# Mutating a nanobody against a Persicobacter DUF2141 protein

The target, a DUF2141 domain-containing protein from Persicobacter: MRTLITLILLSFACAAQAQSSLVVNVKGLSGPEGKVLFALFSTEEGFPKEWDKAYKQGNLSFSDGACRIVFDDLPEGTYAMMVAHDENDNGKIDTNFIGMPKEAVGISNYPKMGKPDFQKAKFTMNGQDKKTIEITVEKIFG

The starting binder, a 113-residue nanobody (VHH): DVQLVESGGGLVQPGGSLRLSCAASESISDLWFMAWYRQGPGEQRELVAVILSDGGTDYADSVKGRFTISRDNAKNMVYLLMSNLRPEDTAVYYCNRGSSAPWGQGTQVTVSS

In silico complex, binder last:
């Protein structure tokens, strides 16, 4: 009497969520090395000042007058991004007497500095995208 | 490119007043802000006063209560009314719309004791 054990392998087909890759090239950095601070917002809430409400935030060191920030697993959606050159390496954006950044800052979709506005700054990530953007930093007050 | 021309500087005694003017070559109504800066002898240029597009203003502590920034969008003018001037206010005064905009020649203010 042969007992047939049928092993049924249940494979779960995980539908791959549409995920995007974003490369951010930061330009306008003064000096050959330093640190860049960034915040990637997925909603208007907290943009541009409340970085603890950003979808992602962090920092990167650079050594060639250029900085490249990579996000590999971005969900589909709308985003806006802030960057700052942390010239004194204190991990914070230093501000002047009116609470505006003293150091060079940049915003997505802002080829020239202007009043931060999420609707102007926003860009979309549409599944399987491999998007590259440039953000130029500059000092607001010169 | 917006050109800015500063005027109204001069020689004044301590306690005196001057009004500086900044004439813009193009409309200023859409600019995020306009600002006055100054650079004293051997010093770096410093921010003195800011006026935002919504009319909000702020000042460096060293001039607060003595200086008033204002703007006239119809004339494309920004003003700095300086009162109760002190010798330490001696500087070349510049207006600018910030960031990478070119600097004008400025206007000299001299407060002599």
């Amino acid at each position: 009497m042969r007992t047939l054990i049928t092993l049924i392998l249940l494979s779960f087909a995980c539908a791959a969520q549409a995920q995007s890759s974003l490369v951010v090239n930061v330009k306008g950095l003064s000096g050959p090395e330093g640190k860049v601070l960034f915040a990637l917002f997925s909603t208007e809430e907290g943009f541009p000042k409340e970085w603890d409400k950003a979808y992602k935030q962090g920092n990167l060191s650079f050594s060639d007058g250029a900085c490249r920030i990579v996000f590999d697993d971005l969900p589909e959606g709308t985003y806006a991004m802030m960057v700052a050159h942390d010239e004194n390496d204190n991990g914070k954006i230093d501000t002047n007497f009116i609470g505006m950044p003293k150091e060079a800052v940049g915003i997505s979709n802002y080829p020239k500095m202007g009043k931060p506005d999420f609707q102007k700054a926003k860009f979309t990530m549409n599944g399987q995208d491999k998007k590259t953007i440039e953000i130029t930093v500059e000092k607001i007050f010169g | 490119d917006v050109q800015l021309v500063e005027s109204g500087g001069g020689l004044v005694q301590p306690g005196g007043s001057l009004r500086l003017s900044c004439a813009a070559s193009e409309s200023i109504s859409d600019l995020w802000f306009m600002a006055w800066y100054r650079q004293g002898p051997g010093e770096q240029r410093e921010l003195v006063a800011v006026i935002l597009s919504d009319g909000g203003t702020d000042y460096a502590d060293s001039v607060k209560g003595r200086f008033t920034i204002s703007r006239d969008n119809a004339k494309n003018m920004v003003y700095l009314l300086m009162s109760n001037l002190r010798p330490e206010d001696t500087a070349v005064y510049y207006c600018n719309r910030g960031s990478s905009a070119p600097w004008g020649q400025g206007t000299q203010v001299t407060v002599s004791s």

The site lies in target loops: N96, F97, I98 and M100, then M113 through P116, and the chain's end, E138 through G142. It mixes hydrophobic side chains with a few charges and accessible backbone. At the start, binder W32 lies against target M100, M113 through P116 and I140, while binder F33, Y37, L47 and V50 gather around target F141.

Residues are numbered sequentially along each chain, without an antibody numbering scheme. Every structure and outcome here is a computed prediction and has no experimental confirmation. Each round mutates the parent, the best design so far.

## Round 1: Y to W at position 59, G to W at position 98

Two new tryptophans: good idea or bad idea for binding?

Result: Neither, really. Predicted binding holds steady, and the parent stays. In CDR3, W98 rests against target M113 and I140, where glycine made little contact, but binder Y37 loses its hydrogen bond to the target F141 backbone. The gain and loss may cancel. In CDR2, either ring at position 59 only grazes target F97.

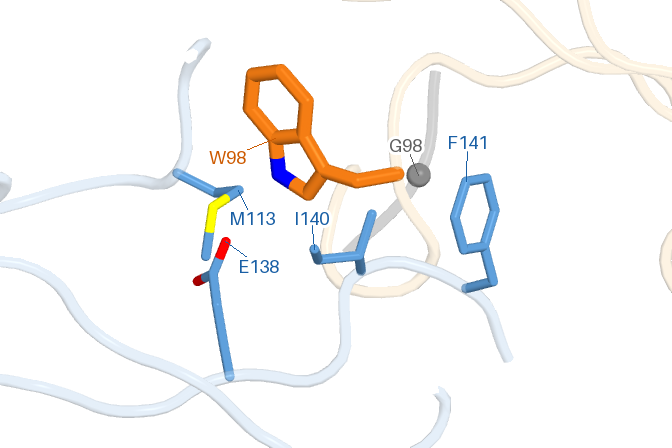
G to W at position 98, with the old side chain gray, the new one orange, and target M113, E138, I140 and F141 blue. Here and below, any dashes link polar atoms that lie close in one sampled model; only those that persist from model to model count as bonds in the text.

## Round 2: W to S at position 32, G to F at position 98

Does this pair improve complementarity with the target?

Result: No, predicted binding worsens, and the pair is dropped. The variant cannot be placed reliably on the target, so its contacts are unknown. Serine is probably too small to replace the broad surface of W32 in CDR1, though F98 may share the blame.

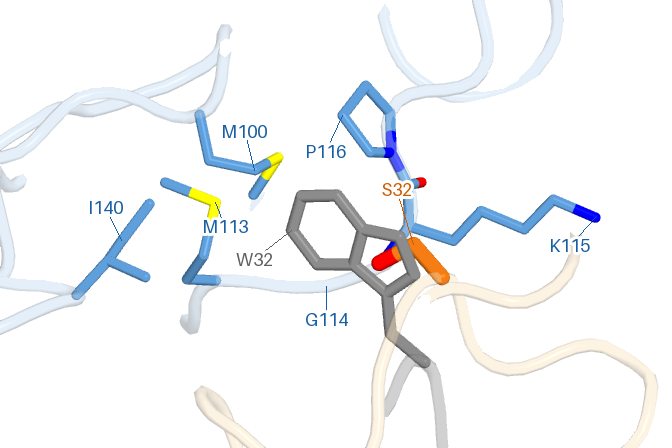
W to S at position 32, with target M100, M113 through P116 and I140.

## Round 3: F to Y at position 33, S to A at position 99

Would these mutations leave the nanobody binding any differently from the parent?

Result: Yes, it is predicted to bind more strongly, and it becomes the parent. In CDR1, Y33 keeps a ring against target F141 and adds a hydrogen bond to the target I140 backbone. In CDR3, A99 retains serine's backbone-to-backbone bond with target I140 and gains contact with target K139 and F141.

Binder Y37 leaves target F141 to bond with the backbone of target G142, a residue that binder W103 now meets too. The target's tail seems better held, but neither mutation can take the credit alone.

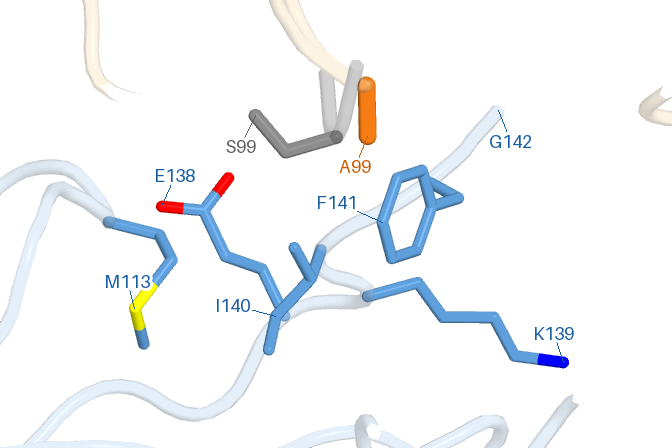
S to A at position 99, with target M113 and E138 through G142.

## Round 4: Y to R at position 33, G to M at position 98

Would this pair tighten or loosen the grip on the target?

Result: Loosen it greatly, by prediction, so the parent stays. No dependable arrangement of the complex emerges. A flexible, charged arginine plausibly suits target F141 less well than a ring does, but the effect of M98 cannot be separated out.

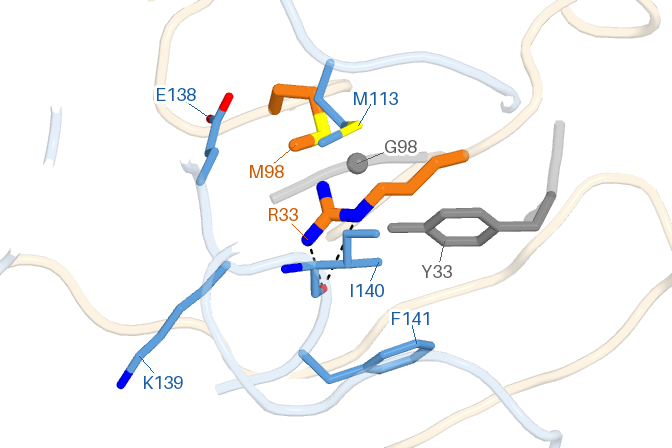
Y to R at position 33 and G to M at position 98, with target M113 and E138 through F141.

## Round 5: G to D at position 98, A to P at position 99

Do these CDR3 mutations undermine what the parent does well?

Result: No, the variant keeps pace in predicted binding, though it is not adopted. D98 forms a salt bridge with target K112 but also sits near the like charge of target E138. P99 lies along target I140 through G142, yet proline has no backbone NH, and alanine's bond to target I140 disappears. Binder S100 also loses its hydrogen bond to target E138. The trades appear to balance.

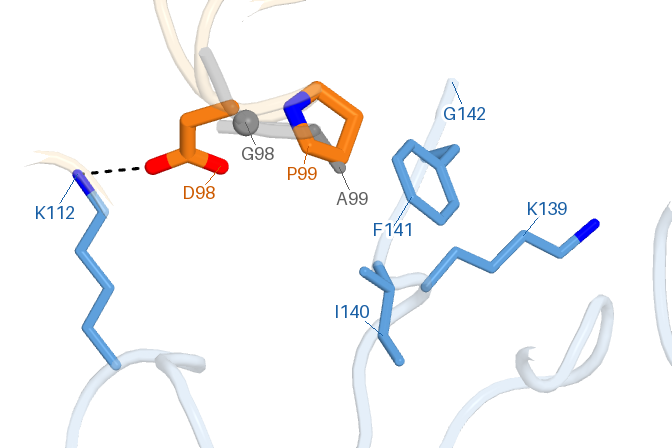
G to D at position 98 and A to P at position 99, with target K112 and K139 through G142.

## Round 6: D to G at position 58

In which direction, if any, does binding move with glycine here?

Result: Upward. Predicted binding improves, and G58 is carried forward. In CDR2, D58 pressed against target F97 and I98. Glycine hardly reaches them, and binder V50 gains contact with target F97. Removing a carboxylate from this oily surface probably avoids the cost of stripping water from a charge, and may let the surfaces settle closer.

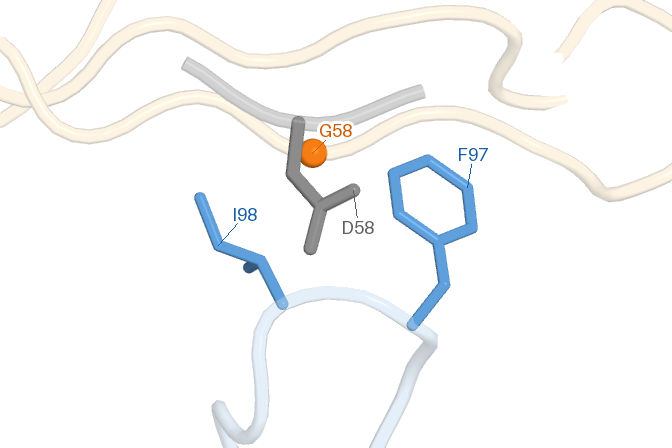
D to G at position 58, with target F97 and I98.

## Round 7: Y to K at position 33, S to R at position 100

Two positive charges: good idea or bad idea for binding?

Result: Bad idea; predicted binding drops sharply, and the parent stays. K33 keeps tyrosine's contacts with target I140 and F141, and R100 in CDR3 replaces a hydrogen bond to target E138 with a salt bridge. Those contacts do not explain the fall. Two hydrogen bonds lost elsewhere may matter more: binder S53 to target K115, and binder A99 to target I140.

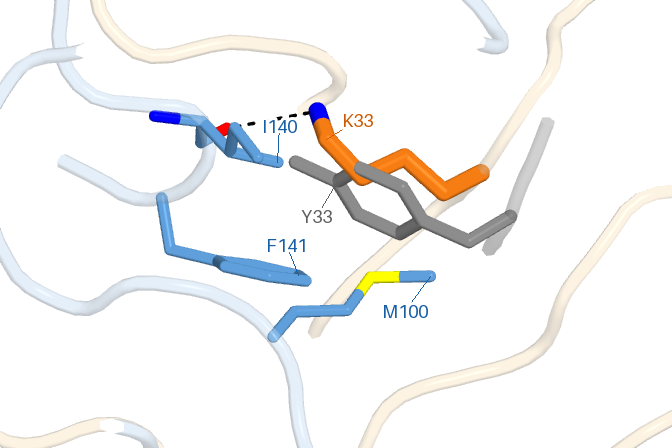
Y to K at position 33, with target M100, I140 and F141.

## Round 8: G to E at position 58

Does glutamate improve complementarity at the interface?

Result: No, predicted binding is far worse, and G58 stays. E58 reaches target F97 and I98, but binder V50 and L52 lose their respective contacts with those residues, and binder S53 loses its bond to target K115. As with aspartate, an acidic side chain seems to intrude on a patch better served by hydrophobic neighbours.

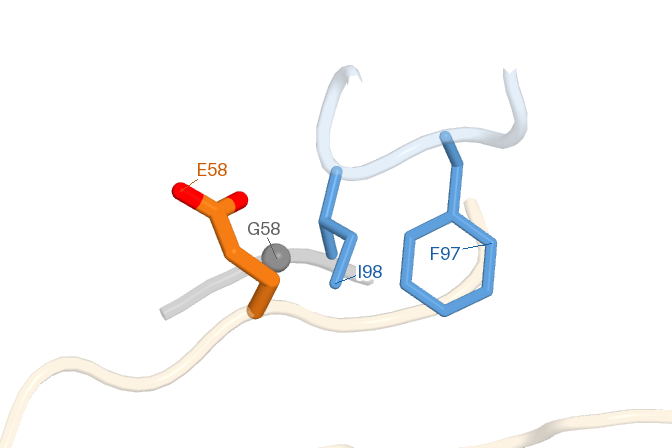
G to E at position 58, with target F97 and I98.

## Round 9: W to Y at position 32, G to A at position 58

Would these conservative mutations make any difference to binding?

Result: Yes, modelled binding is much weaker, and neither is kept. The smaller Y32 ring loses tryptophan's contacts with target M113 and I140. A58 meets target I98, while binder V50 and L52 lose the same contacts as with E58. Even a methyl group may crowd this spot, although either mutation could drive the decline.

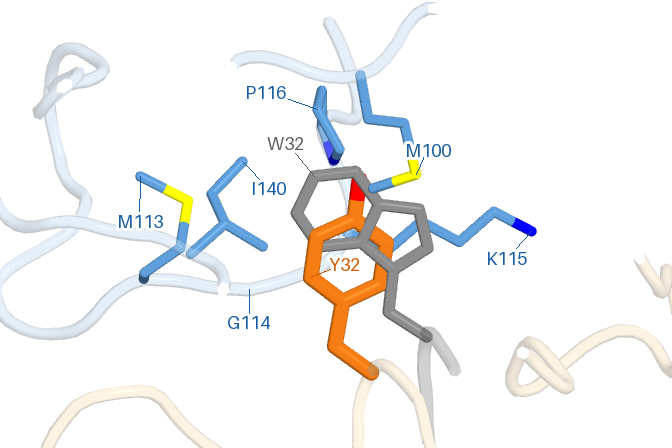
W to Y at position 32, with target M100, M113 through P116 and I140.

## Round 10: L to D at position 52

Would aspartate at this CDR2 position tighten or loosen the grip?

Result: Loosen it, by a large predicted margin, so L52 stays. Leucine sits against target I98, whereas aspartate finds no stable partner. Binder Y37 and W103 also lose their packing against target G142. The hydrophobic contact at position 52 may help seat the wider interface.

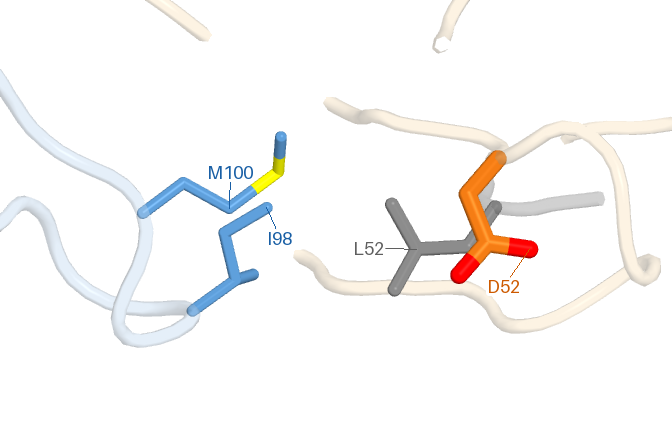
L to D at position 52, with target I98 and M100.

## Round 11: S to W at position 53, Y to D at position 59

Does this CDR2 pair undermine what the parent does well?

Result: Yes, predicted binding suffers badly, and the pair is dropped. W53 exchanges serine's hydrogen bond to target K115 for contact with target P48, K49, K115 and P116, while D59 stays peripheral. Binder D30 gains a salt bridge and a backbone bond to target K115, but binder Y37 and W103 let go of target G142. The new contacts may come at the cost of shifting the binder off the target's tail.

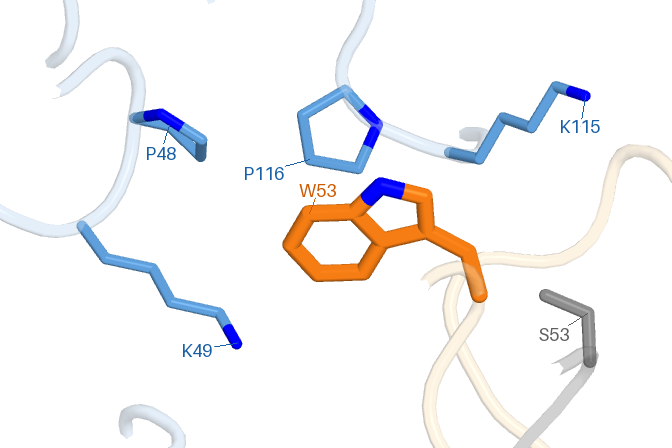
S to W at position 53, with target P48, K49, K115 and P116.

## Round 12: T to W at position 57, Y to V at position 59

Which way, if any, does binding move with this CDR2 pair?

Result: Upward. Predicted binding improves, and this variant becomes the parent. Before and after, position 57 only skims target I98 and position 59 only skims target F97. The contacts do not explain the gain, and neither mutation is tested alone.

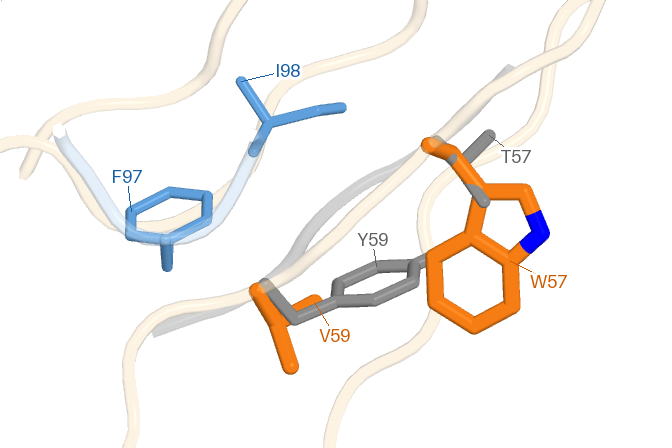
T to W at position 57 and Y to V at position 59, with target F97 and I98.

## Round 13: V to T at position 50, S to D at position 100

Threonine in CDR2 and aspartate in CDR3: good idea or bad idea?

Result: Bad idea; computed binding drops, and the parent stays. Threonine swaps one of valine's methyl groups for a hydroxyl, keeping contact with target I98 and F141 but losing target F97. D100 puts a negative charge near target E138, which serine scarcely reached. Lost hydrophobic contact and repulsion could both contribute.

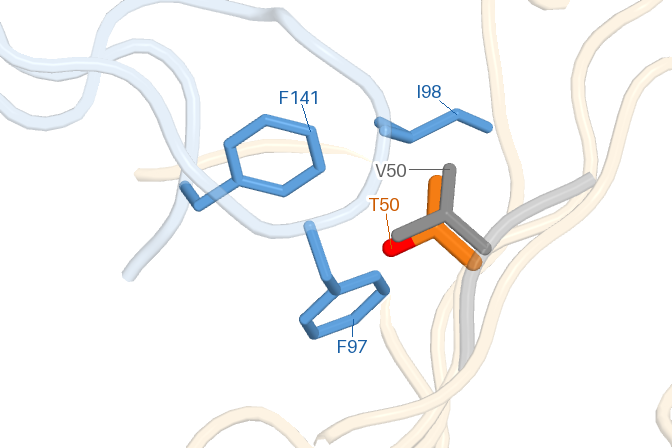
V to T at position 50, with target F97, I98 and F141.

## Round 14: V to D at position 50

Does aspartate here improve complementarity with the target?

Result: No, predicted binding worsens greatly, and V50 stays. D50 gains a hydrogen bond to target N96, but it loses target F141 and holds a charge against target F97 and I98. Binder W32 trades target M113 and I140 for F141, and binder Y33 loses its bond to the target backbone. One new hydrogen bond apparently cannot pay for disrupting a hydrophobic cluster.

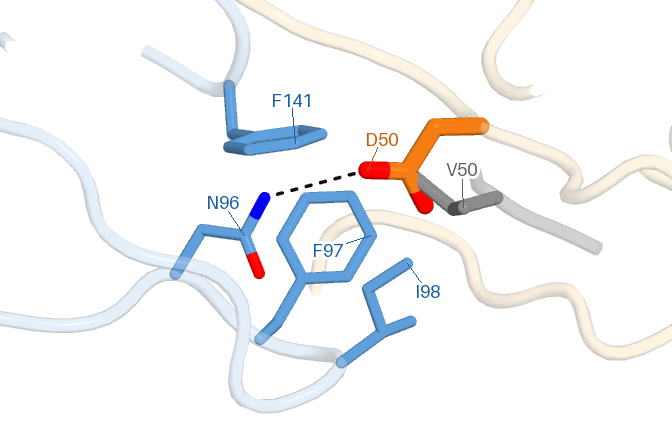
V to D at position 50, with target N96, F97, I98 and F141.

## Round 15: Y to P at position 33, G to R at position 58

Would this variant bind any differently from the parent?

Result: Yes, it is expected to bind far more weakly, and the parent stays. P33 touches target M100 and F141 but gives up tyrosine's hydrogen bond and packing with target I140. R58 lays a long, charged side chain against target F97 and I98. Both are plausible costs, and their shares are unknown.

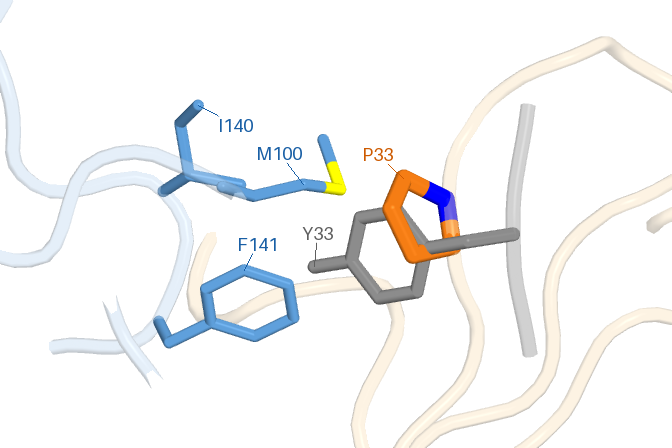
Y to P at position 33, with target M100, I140 and F141.

## The final design

The best design is the round 12 variant: DVQLVESGGGLVQPGGSLRLSCAASESISDLWYMAWYRQGPGEQRELVAVILSDGGWGVADSVKGRFTISRDNAKNMVYLLMSNLRPEDTAVYYCNRGASAPWGQGTQVTVSS

It carries F to Y at position 33, T to W at position 57, D to G at position 58, Y to V at position 59 and S to A at position 99. Its predicted binding is far better than the starting design's, and its interface is modelled with confidence.

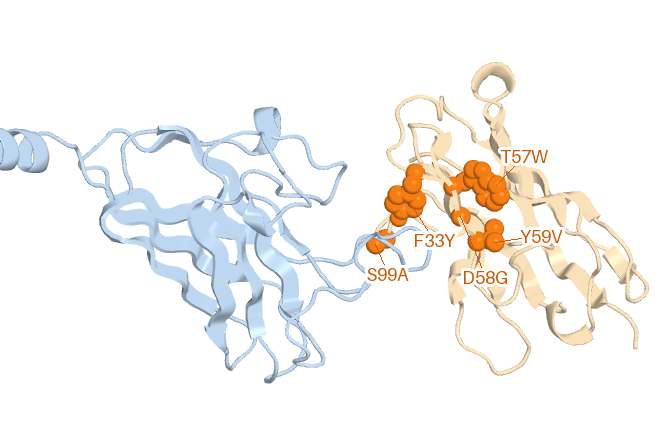
The whole final complex, with the target pale blue, the binder pale orange and the side chains that differ from the start as orange spheres.

## What does this target want from a binder?

The predictions favor hydrophobic cover for target F97, I98, M100 and F141, supplied by binder L47, V50, L52 and A60. They favor glycine at binder position 58, probably because it leaves room for that packing. Tryptophan at position 32 spans target M100, M113 through P116 and I140, and both variants with a smaller residue there fare worse, though each has a second mutation.

The favored design also holds the target's tail by its backbone: binder Y33 and A99 bond to target I140, and binder Y37 to target G142, with binder W103 alongside. The small, polar binder S53 adds a bond to target K115. Binder W57 and V59 are favored as a pair, for no evident reason.

The clearest thing to avoid is an acidic side chain at binder position 50, 52 or 58. Paired mutations also caution against R, K or P at position 33, bulk at 53 and charge at 100. An added salt bridge or a wider contact brings no predicted gain in these rounds when backbone bonds to the target's tail are lost with it.